Fitting an antibody to an aromatic loop on a DUF1311 protein

A loop that mixes small polar residues with bulky aromatic ones poses an awkward chemical problem. Its rings offer greasy surface to bury, but covering them also strips water from nearby hydroxyl and backbone groups, which then need new partners. Such a loop, flanked by acidic side chains, forms the site here, on a DUF1311 domain-containing protein from Pseudomonadaceae.

The target sequence is: MKHTITVLALTLLALPAFADNYATCLLEKMPELQNEPAAYAAAQVCVTKYPDRMNAIVQGSGRSFWSYESGAECALEKSASTQSRTAAYQIRVACNRLYDKPRDLIDEFMPVSVEQSER

The binder is an antibody Fv, which starts as: VH: EVQLQQSGAEVVRSGASVKLSCTASGFTITDFDIHWVKQRPEKGLEWIGWIMIGVLTNYVPKFQGKATMTADTSSNTAYLQLSSLTSEDTAVYYCNAMSDKFEELRSYWGQGTLVTVSA VL: DIVMTQSQKFMSTSVGDRVSITCKASQNVGTRLAWYQQKPGQSPKLMIYSATTRYTGVPDRFTGSGSGTDFTLTISNMQSEDLADYFCQQHRIMKKTFGAGTKLELK

In silico complex, binder last:
């Protein structure tokens, strides 16, 4: 009897597994998008699933010793292949929420003013 | 005593999926980020990604779609699922629990699981 | 991608020697560089992180140095239990990458 073994792909992925919040939804759906209509649709999907948006996310909650050092590093990587300005901005907002330190958001002059509107 | 115990060696057919486990004792996995590393003799060490349980997952682009990291906090166990297996997936896979939540960085390694993909 | 190069694949040494293993990054990684030790049949073990910080329990004879692109792991007074493969790894960007390793062998 031995021949087979295989750990099956599991069925219970509904509960444990993935981080599931507005920012991670954006970072999953926005990379690679090539047009504005697709970006608006993706944003609507994420708003529908997570209506509290960034308010439900602790600033900097994605940070660890091994993570991105900043939201800018995250955005540089995640925005590399999108052709949508909306997707790029949504990626930056999500990256900043997860990976910027709570007090670093207001240190920079011009770029920070756009980010500060996100609170 | 702190330990990460990985599941036993697997021999699986090309095209199938496999799910590897990594069970912690002596510590609670939710205090750690769980990293997965692939090792092949000719290719060396490759970082697959890491999971911050309940918050997010991050995958090296090469492994996006190939690997799925999950966790079950009730069994104190992390999982790595590999899909659509090919001969390139034959390797030893390690889990590595890391945490910066303590006074000193902590890094615990499982013993590794050999996955062999047969034609 | 940041490529990590360990130009010495093998190094012959003796107990008591001072050994220096080098690692060069293709881009500036600041001080976000780790060193791992791996013995046959075992998992990798973290030895040094942030270029110079010894992991808990690592003997004082292991010293990390360097910043930017050029890094060195030095083992003073080499012991027989130090015979292993040593890998550098950058942890500056999310895609962590390893050097190919340097294997220490007895002369």
């Amino acid at each position: 009897m031995k021949h087979t073994i295989t750990v099956l792909a599991l069925t219970l992925l509904a509960l444990p597994a993935f981080a599931d919040n507005y920012a991670t939804c954006l970072l999953e759906k926005m990379p690679e998008l090539q047009n504005e209509p697709a970006a608006y649709a993706a944003a609507q999907v994420c708003v529908t699933k997570y209506p509290d948006r960034m308010n439900a996310i602790v600033q900097g909650s994605g940070r660890s010793f091994w993570s991105y050092e900043s939201g800018a590093e995250c955005a540089l990587e995640k925005s590399a292949s999108t052709q949508s300005r909306t997707a790029a901005y949504q990626i930056r907002v999500a990256c900043n929420r997860l990976y910027d330190k709570p007090r670093d958001l207001i240190d920079e002059f011009m770029p920070v003013s756009v980010e500060q509107s996100e609170r | 005593e702190v330990q990460l115990q990985q599941s036993g060696a697997e021999v699986v057919r090309s095209g199938a999926s496999v799910k590897l486990s990594c069970t912690a004792s002596g510590f609670t996995i939710t205090d750690f980020d769980i990293h997965w590393v692939k090792q092949r003799p000719e290719k060396g060490l490759e970082w697959i990604g890491w999971i911050m349980i309940g918050v997010l997952t991050n995958y090296v682009p090469k492994f996006q779609g190939k690997a799925t990291m999950t966790a079950d906090t009730s069994s104190n166990t992390a999982y790595l699922q590999l899909s659509s297996l090919t001969s390139e997936d034959t390797a030893v896979y390690y889990c590595n629990a890391m945490s910066d939540k303590f006074e000193e960085l902590r890094s615990y390694w499982g013993q590794g699981t050999l996955v062999t993909v047969s034609a | 991608d940041i490529v990590m190069t360990q130009s010495q694949k093998f190094m012959s040494t003796s107990v008591g020697d001072r050994v220096s293993i080098t690692c060069k990054a293709s881009q500036n990684v600041g001080t976000r560089l780790a060193w791992y030790q791996q013995k046959p049949g075992q998992s990798p073990k973290l030895m040094i992180y942030s270029a110079t910080t010894r992991y808990t329990g690592v003997p004082d004879r292991f010293t990390g140095s360097g910043s930017g692109t050029d890094f060195t792991l030095t083992i003073s007074n080499m012991q027989s239990e130090d015979l292993a493969d040593y890998f550098c790894q950058q942890h500056r960007i999310m895609k962590k990458t390893f050097g190919a390793g340097t294997k220490l062998e007895l002369k």

Numbering runs sequentially along each chain, and antibody residues carry the label VH or VL. All structures and outcomes here come from a prediction model's assessment of the interface, and none is measured. Each mutant is built on and compared with the reference, the best design so far.

In the starting model, the antibody surrounds the target loop from S61 to E69. Both chains touch target F65 and W66, VH CDR-H2 lies along target S61 and G62, and VL reaches target Y68 and E69.

What does VH D33->P do in CDR-H1? It is predicted to weaken binding sharply. The aspartate forms a hydrogen bond with target S64, and with proline the model finds no reliable placement for the antibody. Proline cannot make that side-chain bond and also restricts the backbone, so either change could be responsible.

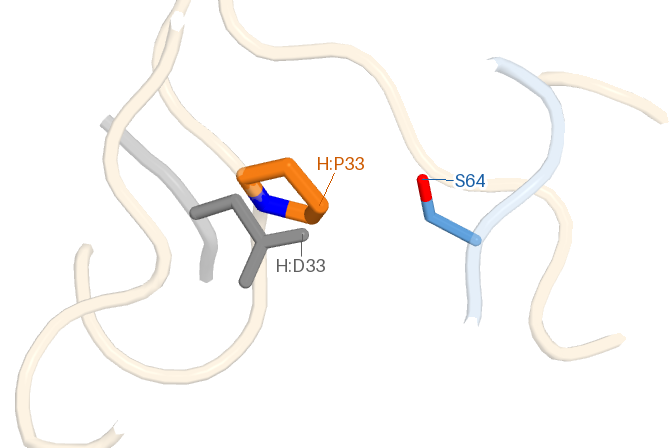
VH D33->P beside target S64, with the old side chain in gray, the new one in orange and target residues in blue, as in all the close-ups. Only one of the repeated predictions is pictured each time, with dashes for its possible hydrogen bonds; the description keeps to bonds found in a majority of the models.

How does VH L56->G fare in CDR-H2? The predicted effect is strongly negative. The leucine only grazes target A19, T24, G62, L98 and Y99, yet the glycine mutant has no convincing bound arrangement. Those light contacts may add up, or glycine may leave the loop too flexible.

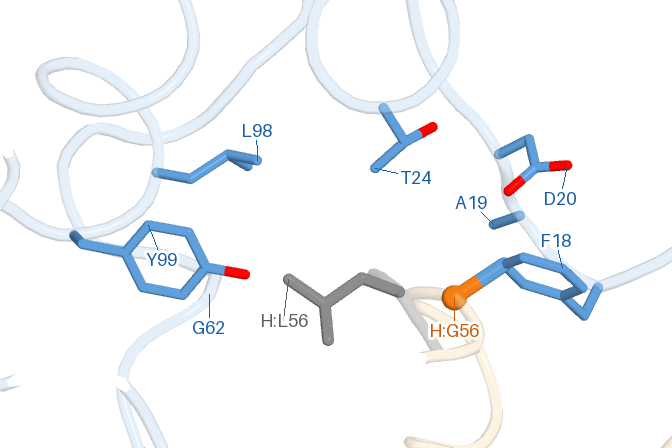
VH L56->G with target A19, T24, G62, L98 and Y99.

What comes of VL Y49->L + K96->S? Predicted binding is about the same, and the reference stays. At framework position VL 49, leucine rests against target F65 as the tyrosine does. In CDR-L3, the lysine lies against target W66 and hydrogen bonds to its backbone, whereas serine makes no lasting contact. The lysine's contacts appear dispensable, although the two substitutions could be offsetting each other.

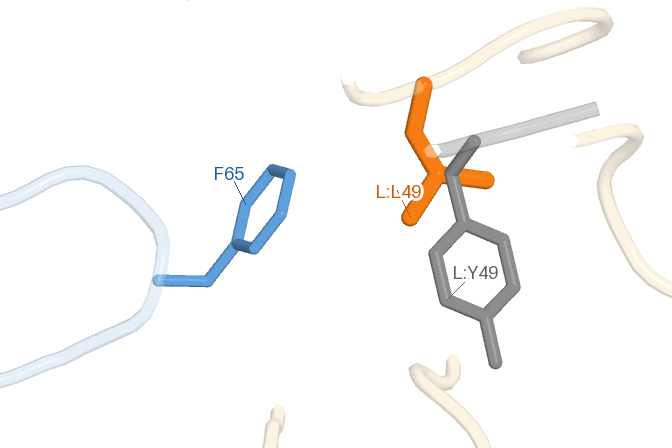
VL Y49->L next to target F65.

What happens with VH G54->S in CDR-H2? It is expected to reduce affinity greatly. The glycine has no steady contact with the target, and the serine mutant cannot be placed with confidence, so contacts do not explain the result. Glycine can adopt backbone angles that are difficult for other residues, and this loop may depend on that.

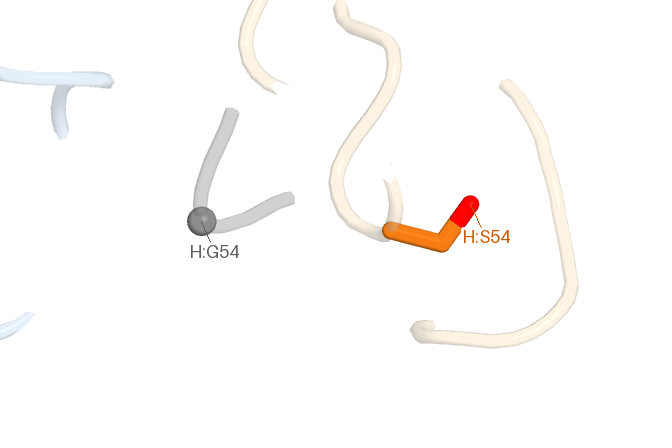
VH G54->S laid onto the reference pose, with no target residue near enough to draw.

And VL R32->K + S50->G, in CDR-L1 and CDR-L2? The score is essentially unchanged, so neither is carried forward. The arginine lies against target E69 and forms a salt bridge with it, and lysine preserves the bridge. Glycine gives up only the serine's faint contact with target F65. Either positive side chain seems able to serve this glutamate.

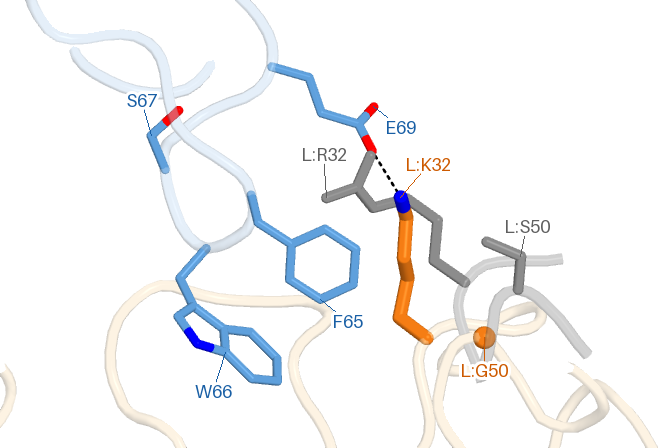
VL R32->K + S50->G with target F65, W66, S67 and E69.

Where does VL M94->R in CDR-L3 leave the design? It is inferior by the score. Methionine nestles against target S67 and Y68, while arginine loses both and merely brushes target E77. A positive charge looks appealing near an acidic helix, but no salt bridge forms, and the flexible nonpolar side chain probably fits this spot better.

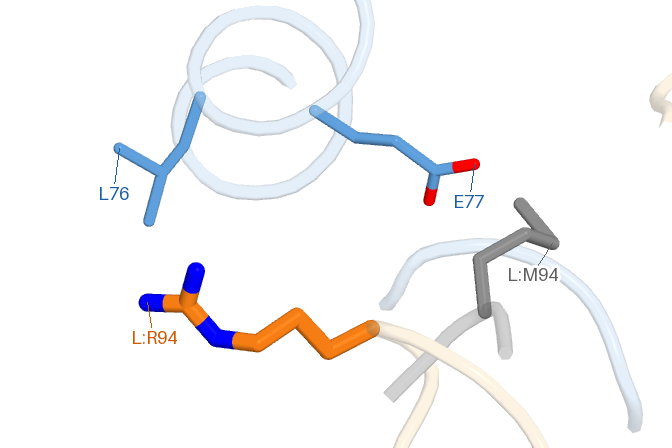
VL M94->R near target L76 and E77, with the old binder laid onto the new pose.

What about VH L56->N? This substitution is predicted to weaken binding, though less severely than glycine. Asparagine settles against target T24 in place of the leucine's scattered light contacts. It is close to leucine in size but polar, which suggests that the position benefits from hydrophobic character.

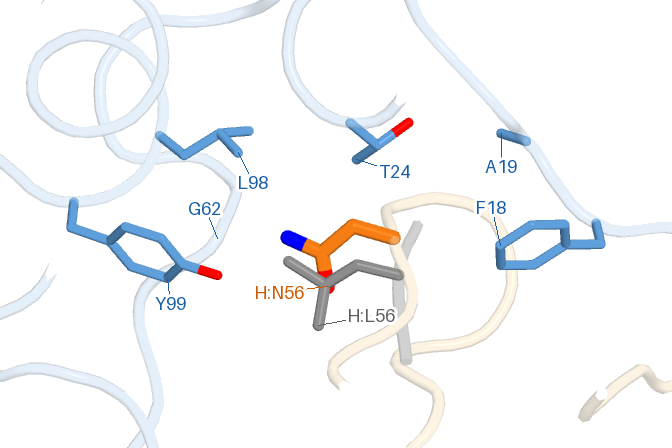
VH L56->N among target A19, T24, G62, L98 and Y99.

How does the model judge VH D33->L? Expected affinity falls steeply. Leucine cannot replace the aspartate's hydrogen bond to target S64, and no dependable complex emerges. Because leucine lacks proline's backbone restriction, the two results together point to the loss of the polar side chain as the likely cause.

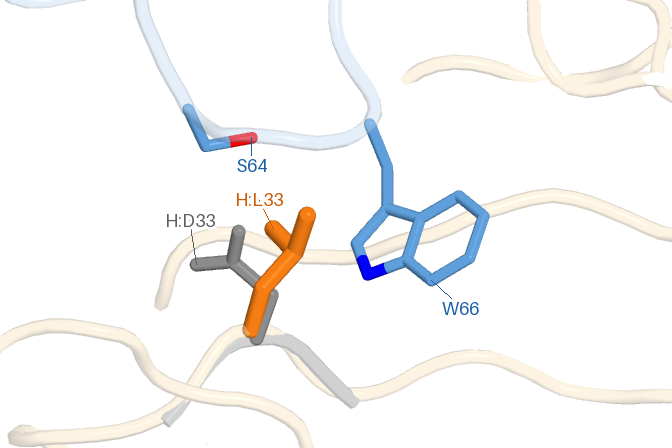
VH D33->L laid onto the reference pose, with target S64 and W66.

What is the effect of VH L56->A? The predicted effect is negative, and the pose is uncertain. Alanine is nonpolar, but it has little of the reach that lets leucine skim target T24, L98 and Y99. Size therefore seems to matter here along with hydrophobicity.

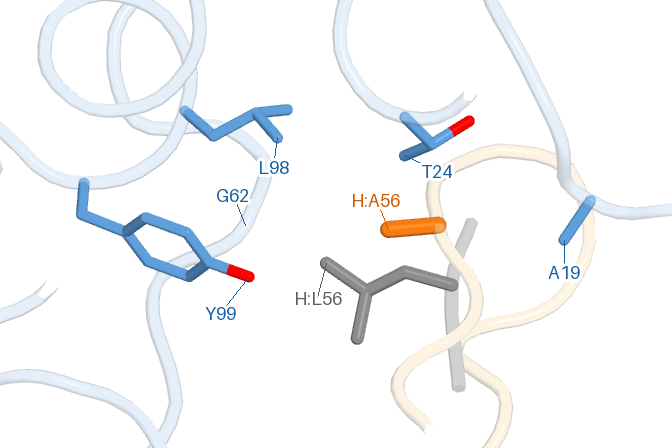
VH L56->A with target A19, T24, G62, L98 and Y99.

What follows from VH L105->A in CDR-H3? It is expected to reduce affinity. Leucine presses against target F65, and alanine makes no stable contact. VH L56 gains a firmer contact with target L98, but this apparently does not make up for uncovering part of the phenylalanine ring.

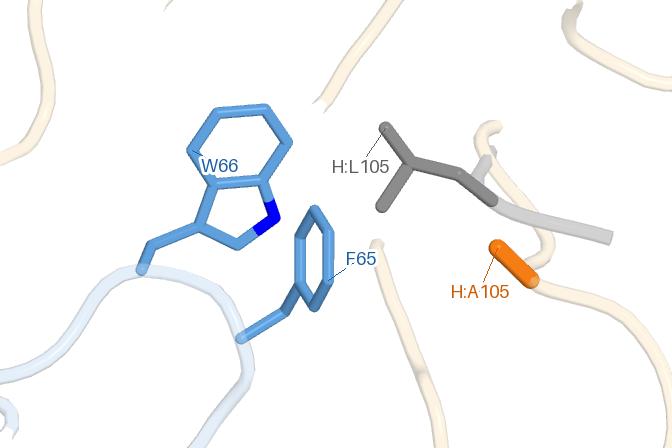
VH L105->A beside target F65 and W66.

Does VH V55->L in CDR-H2 change anything? The predicted effect is neutral, and the reference keeps its valine. Both side chains sit against target S61. The mutant adds a hydrogen bond from its backbone to target N21, and VH D100 comes to touch target W66, a reminder that extra contacts need not improve a prediction.

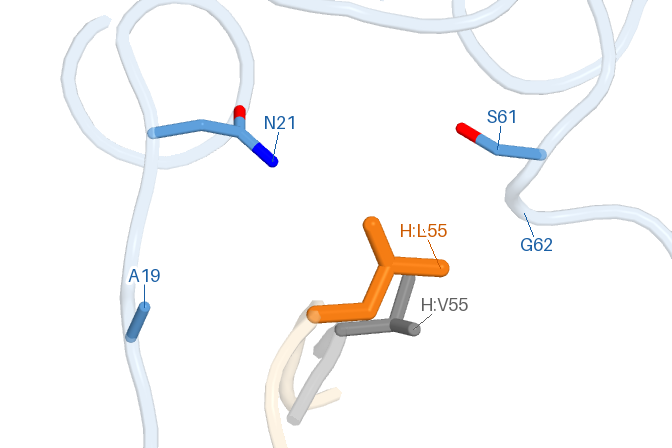
VH V55->L with target A19, N21, S61 and G62.

How does VL K96->P perform in CDR-L3? It is predicted to strengthen binding, and this mutant becomes the reference. Proline gives up the lysine's hydrogen bond to the backbone of target W66 but stays in contact with that residue. Its compact ring is a natural partner for tryptophan, and it may also steady the CDR. Serine, tried here in a pair, loses the contact and brings no gain, so removing the charge is probably not the whole explanation.

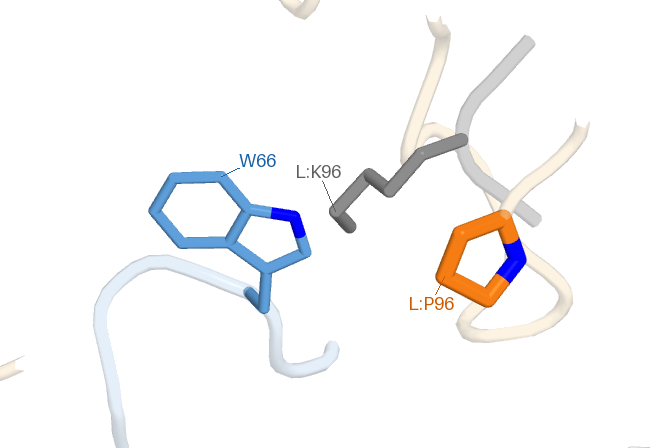
VL K96->P against target W66.

What does VH L56->R do to this reference? The mutant is far inferior by the score. Leucine now sits firmly against target T24 and L98, and with arginine the model settles on no trustworthy complex. A long, charged side chain plausibly suits that largely nonpolar patch poorly. Glycine, alanine, asparagine and arginine all rank below leucine.

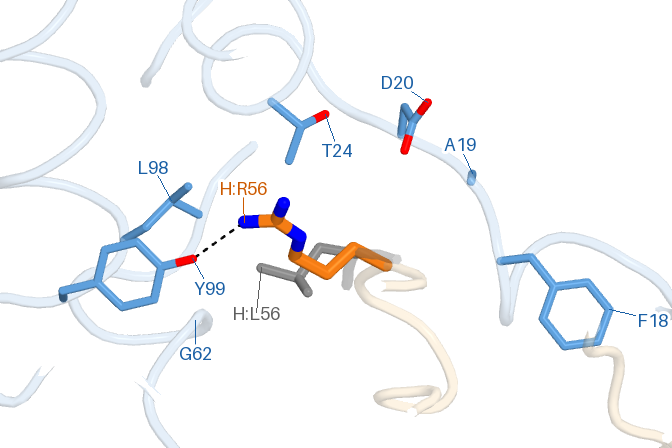
VH L56->R with target A19, D20, T24, G62, L98 and Y99.

What is the result of VH M52->Q + M98->L, in CDR-H2 and CDR-H3? The predicted effect is positive, and both substitutions enter the reference. At VH 52, methionine simply lies against target G62 and S64, whereas glutamine hydrogen bonds to the backbone of target S61 and G62. At VH 98, leucine keeps the methionine's contact with target W66 and adds target F65. Meanwhile, VH D100 loses its hydrogen bond to the backbone of target F65. An amide for exposed backbone and a hydrocarbon for aromatic rings both make chemical sense, but neither is tested alone, so the credit belongs to the pair.

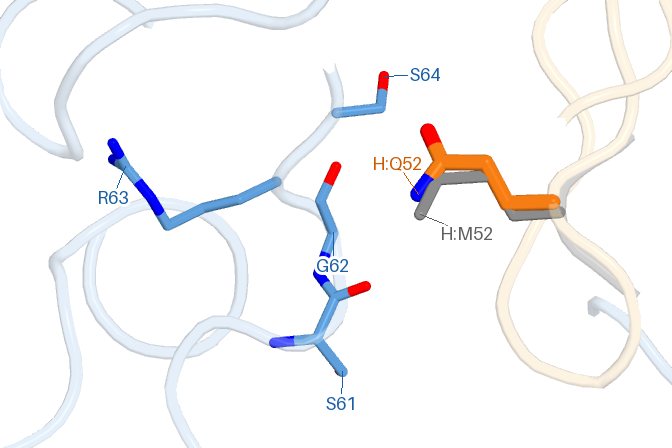
VH M52->Q with target S61, G62, R63 and S64.

How does VL I93->W play out in CDR-L3? It is expected to enhance affinity and is carried into the reference. Isoleucine makes only glancing contact with target Y68 and E77. Tryptophan lies against both and also reaches target E73 and L76, while VH Q52 gains a hydrogen bond to target S64. The broad indole ring probably helps by covering surface between the target's loop and the neighboring helix.

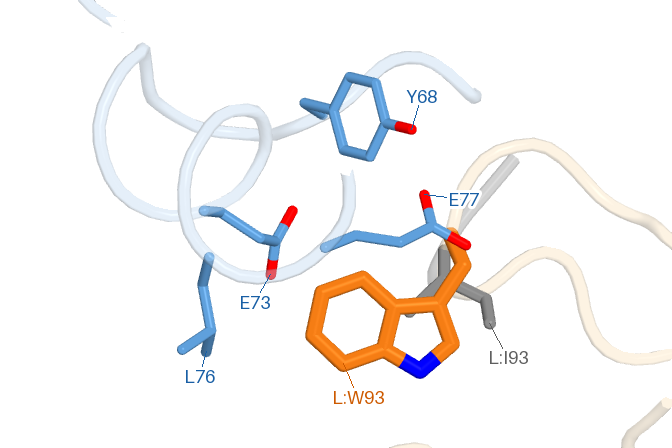
VL I93->W with target Y68, E73, L76 and E77.

What about VH D100->I in CDR-H3? It is predicted to weaken binding, so the aspartate stays. Aspartate touches target F65, but isoleucine holds no consistent contact despite being more hydrophobic. The hydrogen bond from VH Q52 to target S64 disappears too, hinting that the branched side chain shifts the fit beyond its own position.

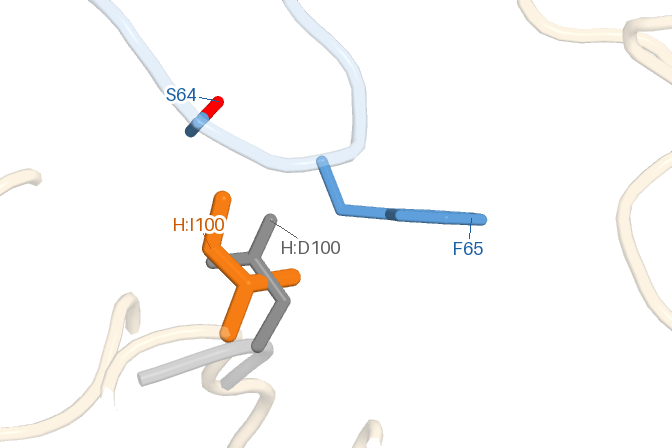
VH D100->I near target S64 and F65.

The best design overall combines VH M52->Q + M98->L with VL I93->W + K96->P. It is far superior to the start by the score, and its interface is modelled with confidence.

Its sequence is: VH: EVQLQQSGAEVVRSGASVKLSCTASGFTITDFDIHWVKQRPEKGLEWIGWIQIGVLTNYVPKFQGKATMTADTSSNTAYLQLSSLTSEDTAVYYCNALSDKFEELRSYWGQGTLVTVSA VL: DIVMTQSQKFMSTSVGDRVSITCKASQNVGTRLAWYQQKPGQSPKLMIYSATTRYTGVPDRFTGSGSGTDFTLTISNMQSEDLADYFCQQHRWMKPTFGAGTKLELK

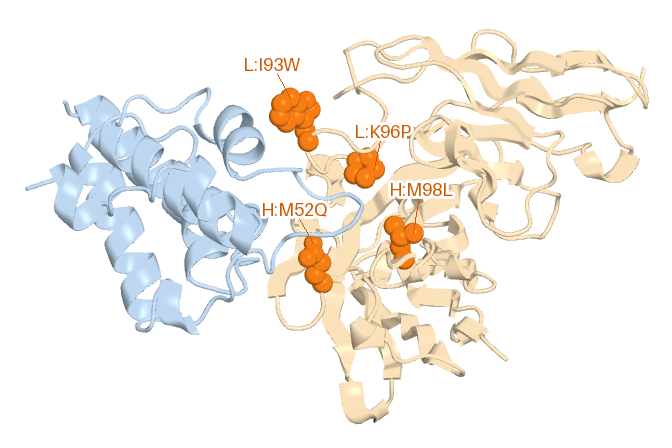
The final complex, with the target in pale blue, the antibody in pale orange and the side chains that differ from the start as orange spheres.

For this target, the predictions favor a close, mostly nonpolar enclosure around the loop's aromatic residues. Target W66 is held by VH H35, W47, W50 and L98 and by VL Q89, H91 and P96. Target F65 is covered by VH L98, D100 and L105 and by VL Y49. Beside them, the stretch from target S61 to S64 suits hydrogen-bonding side chains, supplied by VH D33 and Q52.

Toward the edges, the predictions favor a large aromatic at VL 93, methionine at VL 94 against target Y68, and leucine at VH 56 against target T24. Positive charges fit where they form salt bridges, as VL R32 does with target E69 and E73, and VL K95 with target E77. The changes to avoid, by these predictions, are nonpolar replacements for VH D33 or D100, smaller or polar residues at VH 56, trimming VH L105, and arginine at VH 56 or VL 94. VH G54 is also best left alone, even though it makes no steady contact with the target.